A binder at this site on bacterial L-rhamnose mutarotase faced a mixed chemical problem: charged side chains, which are costly to strip of water, lay beside a tryptophan, prolines and leucines on a surface built from helices and a loop. The structures and binding effects described here, however plausible, were computed rather than measured.

Target sequence: MQRIGMVIRVKPEKLEEYKRLHADPWPGVLETLRRVGVRNYSIFHHAGLLFGYLEFHGESWEEAQKQIAADPLTQEWWKLTDPCQEPLPTRQEEEWWARMEQVFLME

Starting 76-residue minibinder: MSFIELLEELAKGLSPEERKKFDYFMISGKENLERFVKLYKAGELEDPKLARLMYESVVSSFRKAIAVILEARLNQ

A model of the two together, with the target as the first chain:
Amino acid sequence: MQRIGMVIRVKPEKLEEYKRLHADPWPGVLETLRRVGVRNYSIFHHAGLLFGYLEFHGESWEEAQKQIAADPLTQEWWKLTDPCQEPLPTRQEEEWWARMEQVFLME
Amino acid sequence: MSFIELLEELAKGLSPEERKKFDYFMISGKENLERFVKLYKAGELEDPKLARLMYESVVSSFRKAIAVILEARLNQ
């Protein structure tokens, strides 16, 4: 199991829309995440930043990300959520959310 | 009376917090329905699995809106 933290900016004028969307996520999008091994996925907001945390129970997070991105329903969902977000300049070139380094763990 | 108008009528007794949840689900349901219709008319739902999942997203939103009303009454 891998613990994955990631961060992105939310546009201030889109924050309420972002919250509304995530108060009612599409069931099929959640199903895809569960199928590839995502568990305990939370998104937190503070000061214009969205912080995502999830636990990945599969064998390859890289392959899971490819499977998620290939899902047509997820692609339609991202057309609603992506316009609410602004990528950070510190992200890797292939990322939308910037991957965060884990600096502490207590089990 | 339309389905939307009926739900709005049933929601008139909600607290401000309950009303915010209901409004979120109603906005989502309407938006998802409009997107489903747009894709359907454009011929972009030829995959039956995608079409079903998009439809289920619409139904899920409105079901949750109804659940807000029911839960509010059950907590009386």

The binder's second helix ran past target residues E16, R20, D24, W26 and E76. Its third helix also reached the D24–W26 loop, along with target P27, P72 and L73. Each mutant was built on the best design so far, initially this one, and compared with it.

The replacement E31→K amounted to a large predicted loss for binding. On the second helix, E31 had formed a salt bridge with target R20 while lying near the like-charged target E17. The mutant could not be placed reliably on the target. Lysine might have suited E17, but facing R20 with a positive charge probably cost more.

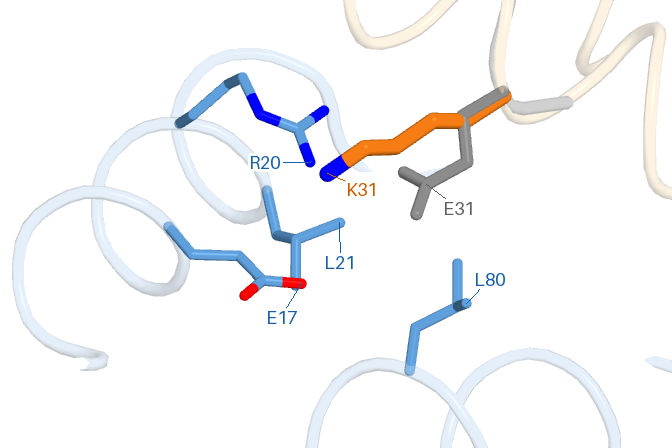
E31→K laid onto the earlier pose, with the old side chain gray, the new one orange, and target E17, R20, L21 and L80 blue. Dashes in these pictures mark polar contacts in a single prediction; the text follows the consensus of the predictions, so the two can differ.

L53→Y, on the third helix, yielded a looser binder in the prediction. Leucine had rested against target L73, and with tyrosine no dependable arrangement emerged. The larger, rigid ring may have fitted that space poorly.

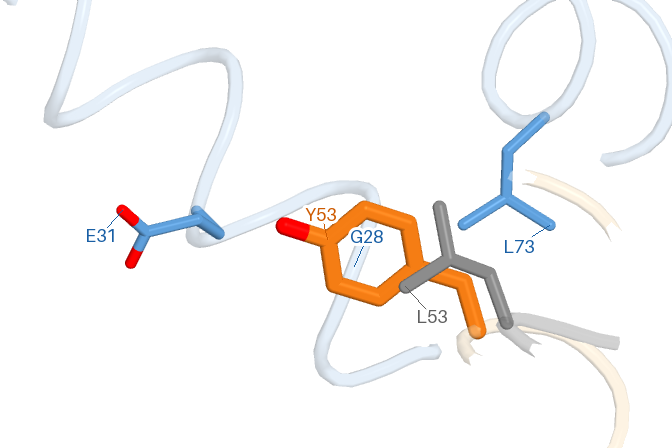
Binder replacement L53→Y beside the target's G28, E31 and L73.

Applied together, F25→N + S57→F were predicted to be highly detrimental to binding. Binder F25 had lain against target D24, and S57 against target W26; the mutant's geometry was uncertain. Removing a ring from the second helix, crowding one in beside the tryptophan, or both could have been responsible.

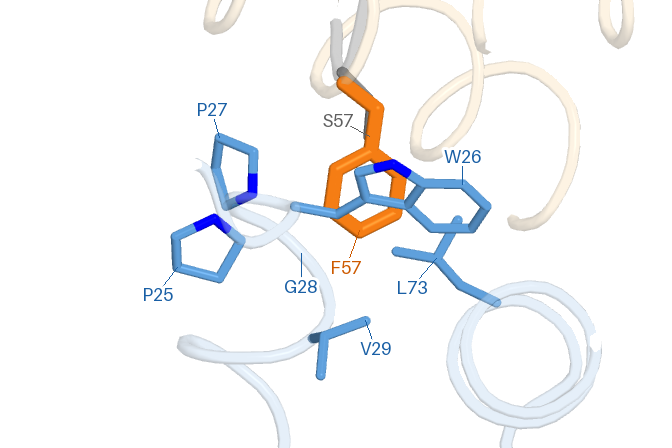
S57→F laid onto the earlier pose, near target W26, P27 and L73.

I27→V was, by the calculation, a non-event for binding. Valine touched target R20 from the second helix as isoleucine had, suggesting that the extra carbon added little. Elsewhere, binder E44 came near the like-charged target E76. I27 was retained.

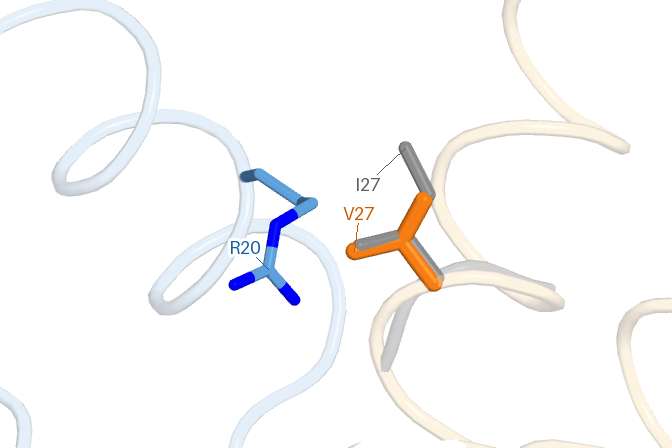
I27→V next to target R20.

R35→A + S60→Q gave a binder expected to hold the target far more loosely. R35 had lain against target W26 and paired with target E76, while S60 had touched target P27. No trustworthy complex was obtained. Alanine has neither arginine's reach nor its charge, but its effect could not be separated from that of the glutamine.

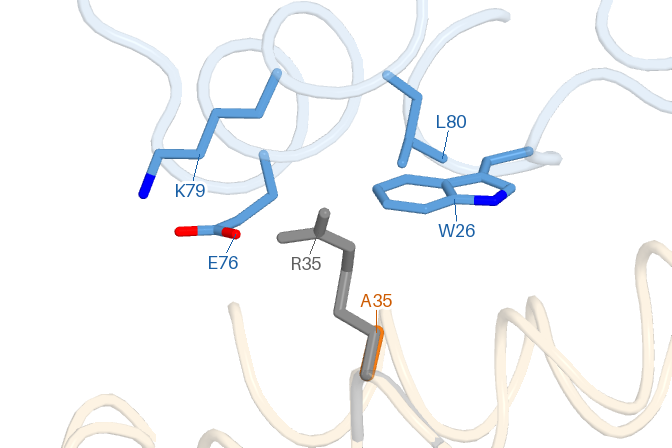
R35→A laid onto the earlier pose, with target W26, E76, K79 and L80.

In this binder, E31→D + K64→M was predicted to harm binding severely, and it left the docking unresolved. Both original residues had made salt bridges, E31 to target R20 and K64 to target D24. Aspartate keeps the charge on a shorter arm, whereas methionine keeps much of the length without the charge, so either pairing might have suffered.

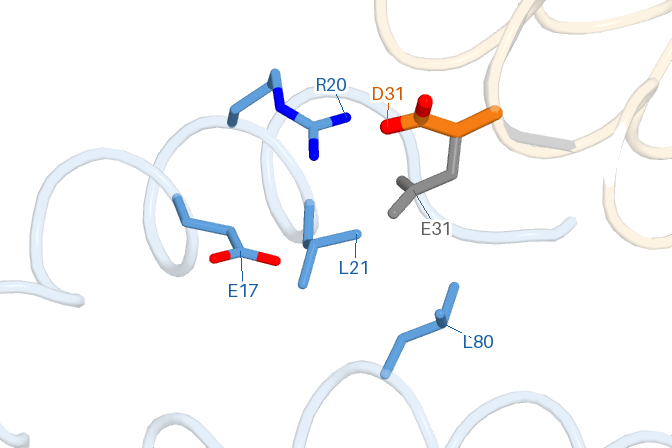
E31→D laid onto the earlier pose, near target E17 and R20.

I27→L + L50→I came out as a loss for modelled binding. I27 had contacted target R20, and L50, on the third helix, target P72 and L73. The new contacts could not be established. Both replacements merely moved a branch point, which suggested that shape mattered at one or both positions.

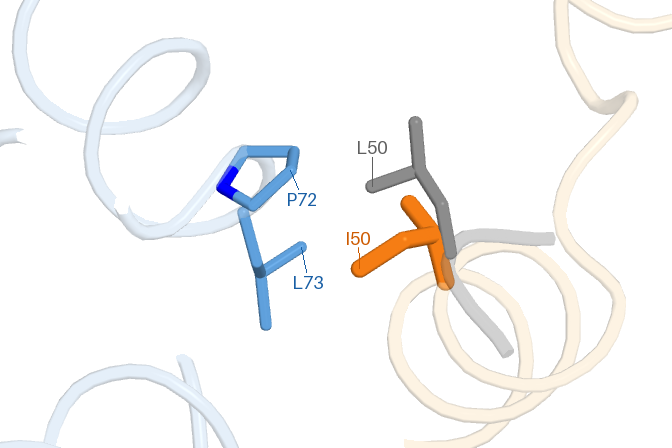
L50→I beside target P72 and L73.

R35→N, on its own, yielded a much looser binder by prediction, with no well-defined position on the target. This mutant isolated the binder's arginine. Short, neutral asparagine presumably could neither cover target W26 nor reach target E76 as arginine had.

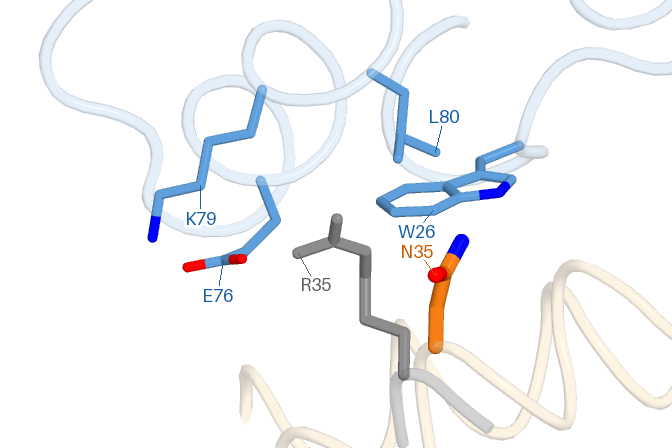
R35→N with target W26, E76, K79 and L80.

Applied to the third helix, K64→Y was predicted to be strongly detrimental to binding. The resulting complex was too uncertain to interpret, but a neutral phenol cannot reproduce lysine's salt bridge to target D24. Like the earlier mutant containing M64, it was consistent with a need for positive charge here.

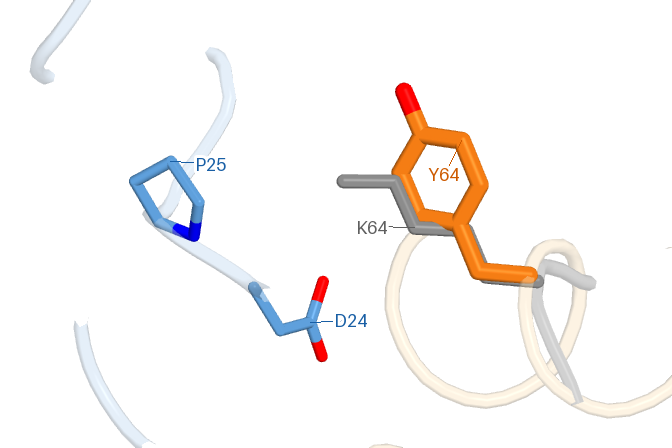
K64→Y laid onto the earlier pose, beside target D24 and P25.

S57→N registered as a computed gain for binding and was carried forward. Asparagine lay against target W26 as serine had, while binder S60 lost its contact with target P27. These contacts did not explain the gain, although a modestly larger polar group may have fitted better beside the indole ring.

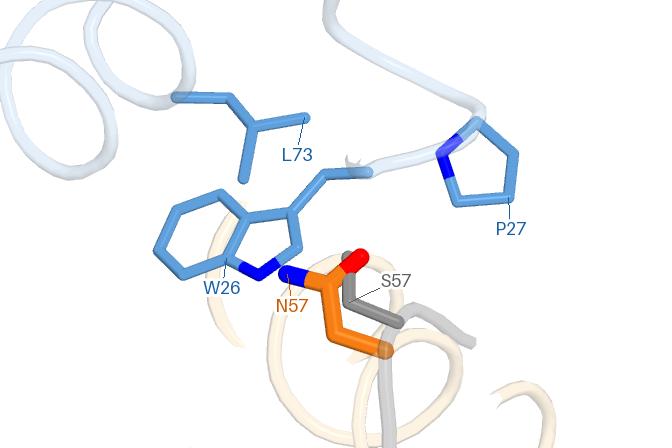
S57→N among target W26, P27 and L73.

L53→Q, applied to the N57 design, produced a far looser binder in the model. Leucine's nonpolar contact with target L73 gave way to an unsettled complex. In this background, at least, a polar amide seemed a poor substitute.

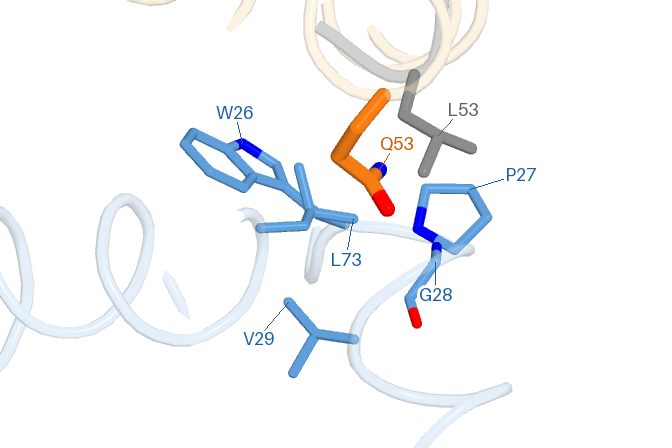
L53→Q laid onto the earlier pose, near target W26, G28 and L73.

In the same design, I27→P was predicted to be very damaging to binding. Isoleucine had leaned on target R20, and the mutant found no convincing placement. Since valine had been tolerated, the likely cause lay in the backbone: proline lacks the amide hydrogen that helical hydrogen bonding requires and may have distorted the second helix.

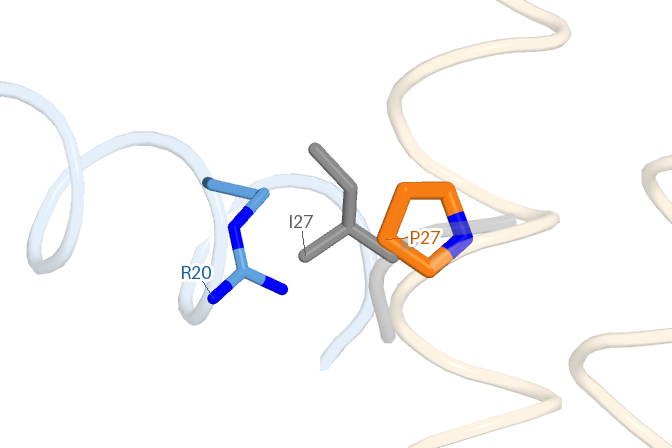
I27→P beside target R20.

S28→N represented a large predicted gain for binding and joined N57 in the best design so far. Serine had hydrogen-bonded to target R20 and touched target D24. Asparagine lay against both and hydrogen-bonded to both, engaging the backbone of R20 as well, while binder S60 regained target P27. Its longer reach, with separate donor and acceptor groups, plausibly let it bridge the target's helix and loop.

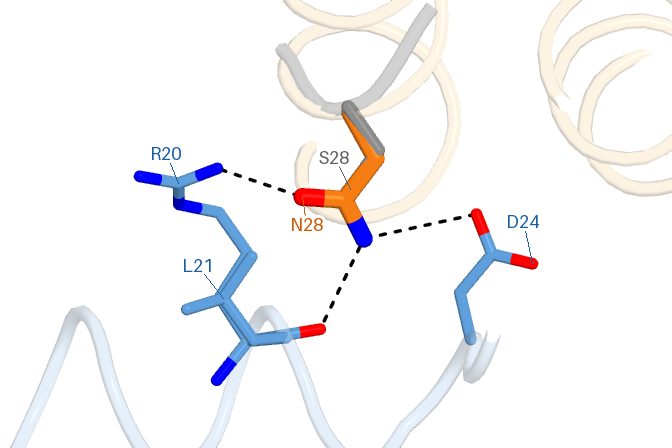
S28→N with target R20, L21 and D24.

L39→M + L53→Q, applied to this binder, yielded tighter predicted binding, and both were kept. On the second helix, L39 had by then only grazed target E76, whereas the longer methionine settled against it. Q53 preserved leucine's contact with target L73. Glutamine here had earlier been very costly, so its effect apparently depended on context, perhaps on M39 or the newly present N28. Neither replacement could be given the credit alone.

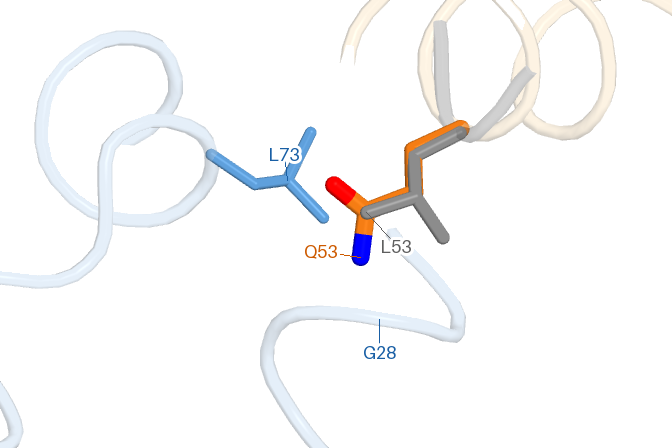
L53→Q beside target G28 and L73.

R35→Y + M39→H counted as a loss for computed binding. R35, which now lay against target W26 and L80 without its former salt bridge, gave way to a tyrosine that touched W26 and hydrogen-bonded to target E76. Histidine scarcely reached E76, however, and binder M54 lost contact with W26. The new hydrogen bond apparently did not offset the other changes, though the blame could not be divided.

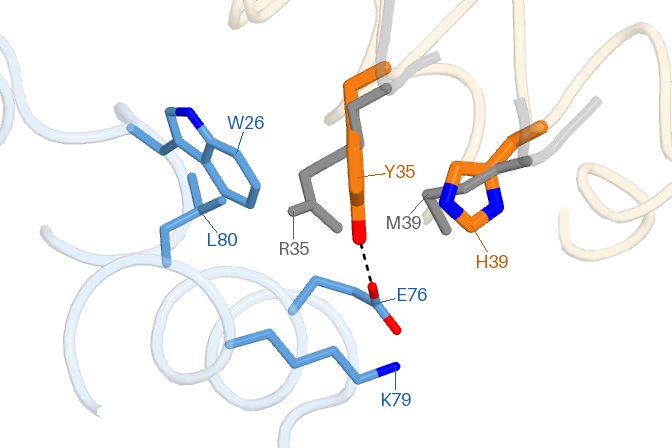
R35→Y + M39→H with target W26, E76, K79 and L80.

F25→R gave a binder predicted to be about equivalent to the best design so far, and it was not adopted. Arginine rested on target D24 as phenylalanine had, without forming a salt bridge. Binder N28 lost its contacts with D24, and binder R35 left target L80 and lay near the like-charged target K79. The contacts did not explain why these changes cost so little.

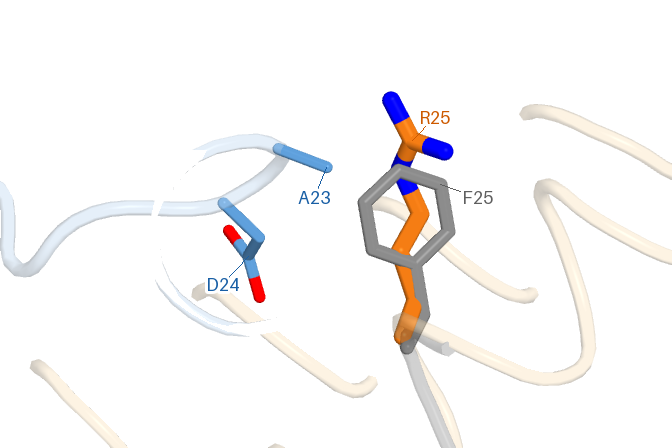
F25→R next to target A23 and D24.

Applied to the third helix, M54→W was predicted to be detrimental to binding. Tryptophan kept methionine's contact with target W26 and added target L73; binder K20 also paired with target E16, and binder Y24 touched target K19. However, binder R35, M39 and L50 lost their contacts with target W26, E76 and P72, respectively. The bulky ring may have made room for itself at its neighbours' expense.

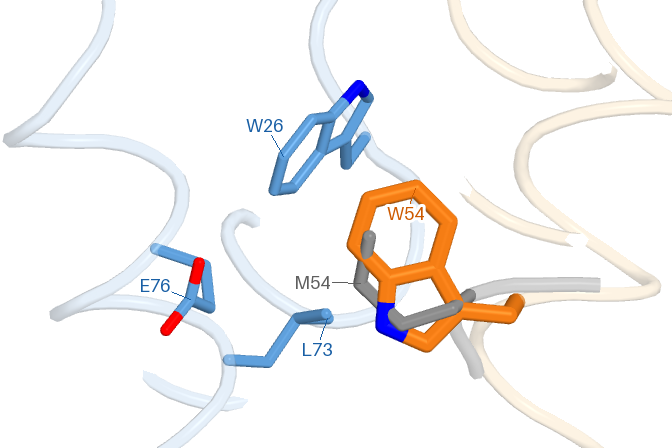
M54→W among target W26, L73 and E76.

The best design overall carried S28→N + L39→M + L53→Q + S57→N. It had a confidently modelled interface and was predicted to bind far better than the start.

Final sequence: MSFIELLEELAKGLSPEERKKFDYFMINGKENLERFVKMYKAGELEDPKLARQMYENVVSSFRKAIAVILEARLNQ

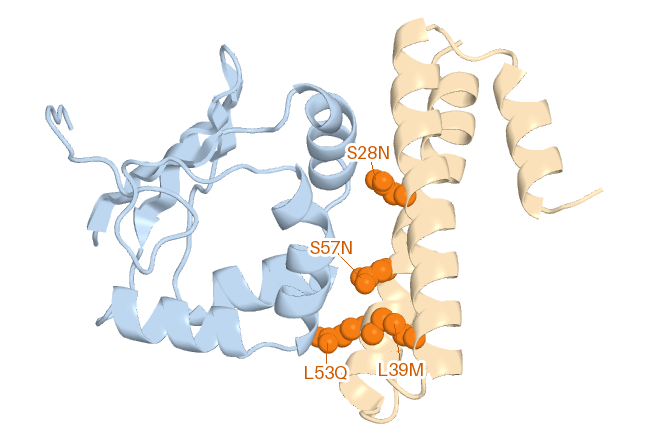
The final complex, with the target pale blue, the binder pale orange, and side chains that differ from the start as orange spheres.

For the target's charged patch, the predictions favored asparagine at binder position 28, within hydrogen-bonding reach of target R20 and D24, together with complementary charges: glutamate at 31 for R20 and lysine at 64 for D24. Around target W26 they favored a long arginine at 35, a flexible methionine at 54 and a compact asparagine at 57. Along target P72, L73 and E76, the preferred design had leucine at 50, with methionine at 39 and glutamine at 53 supported only as a pair. Binder Y24, N32 and S61 hydrogen-bonded to target E16, W26 and D24, respectively, but were never varied.

Binder position 25 tolerated arginine, and 27 tolerated valine. The predictions argued against reversing the charge at 31, removing it at 64, shortening the side chain at 35, placing proline at 27, or introducing large aromatic rings at 53 and 54, and possibly at 57.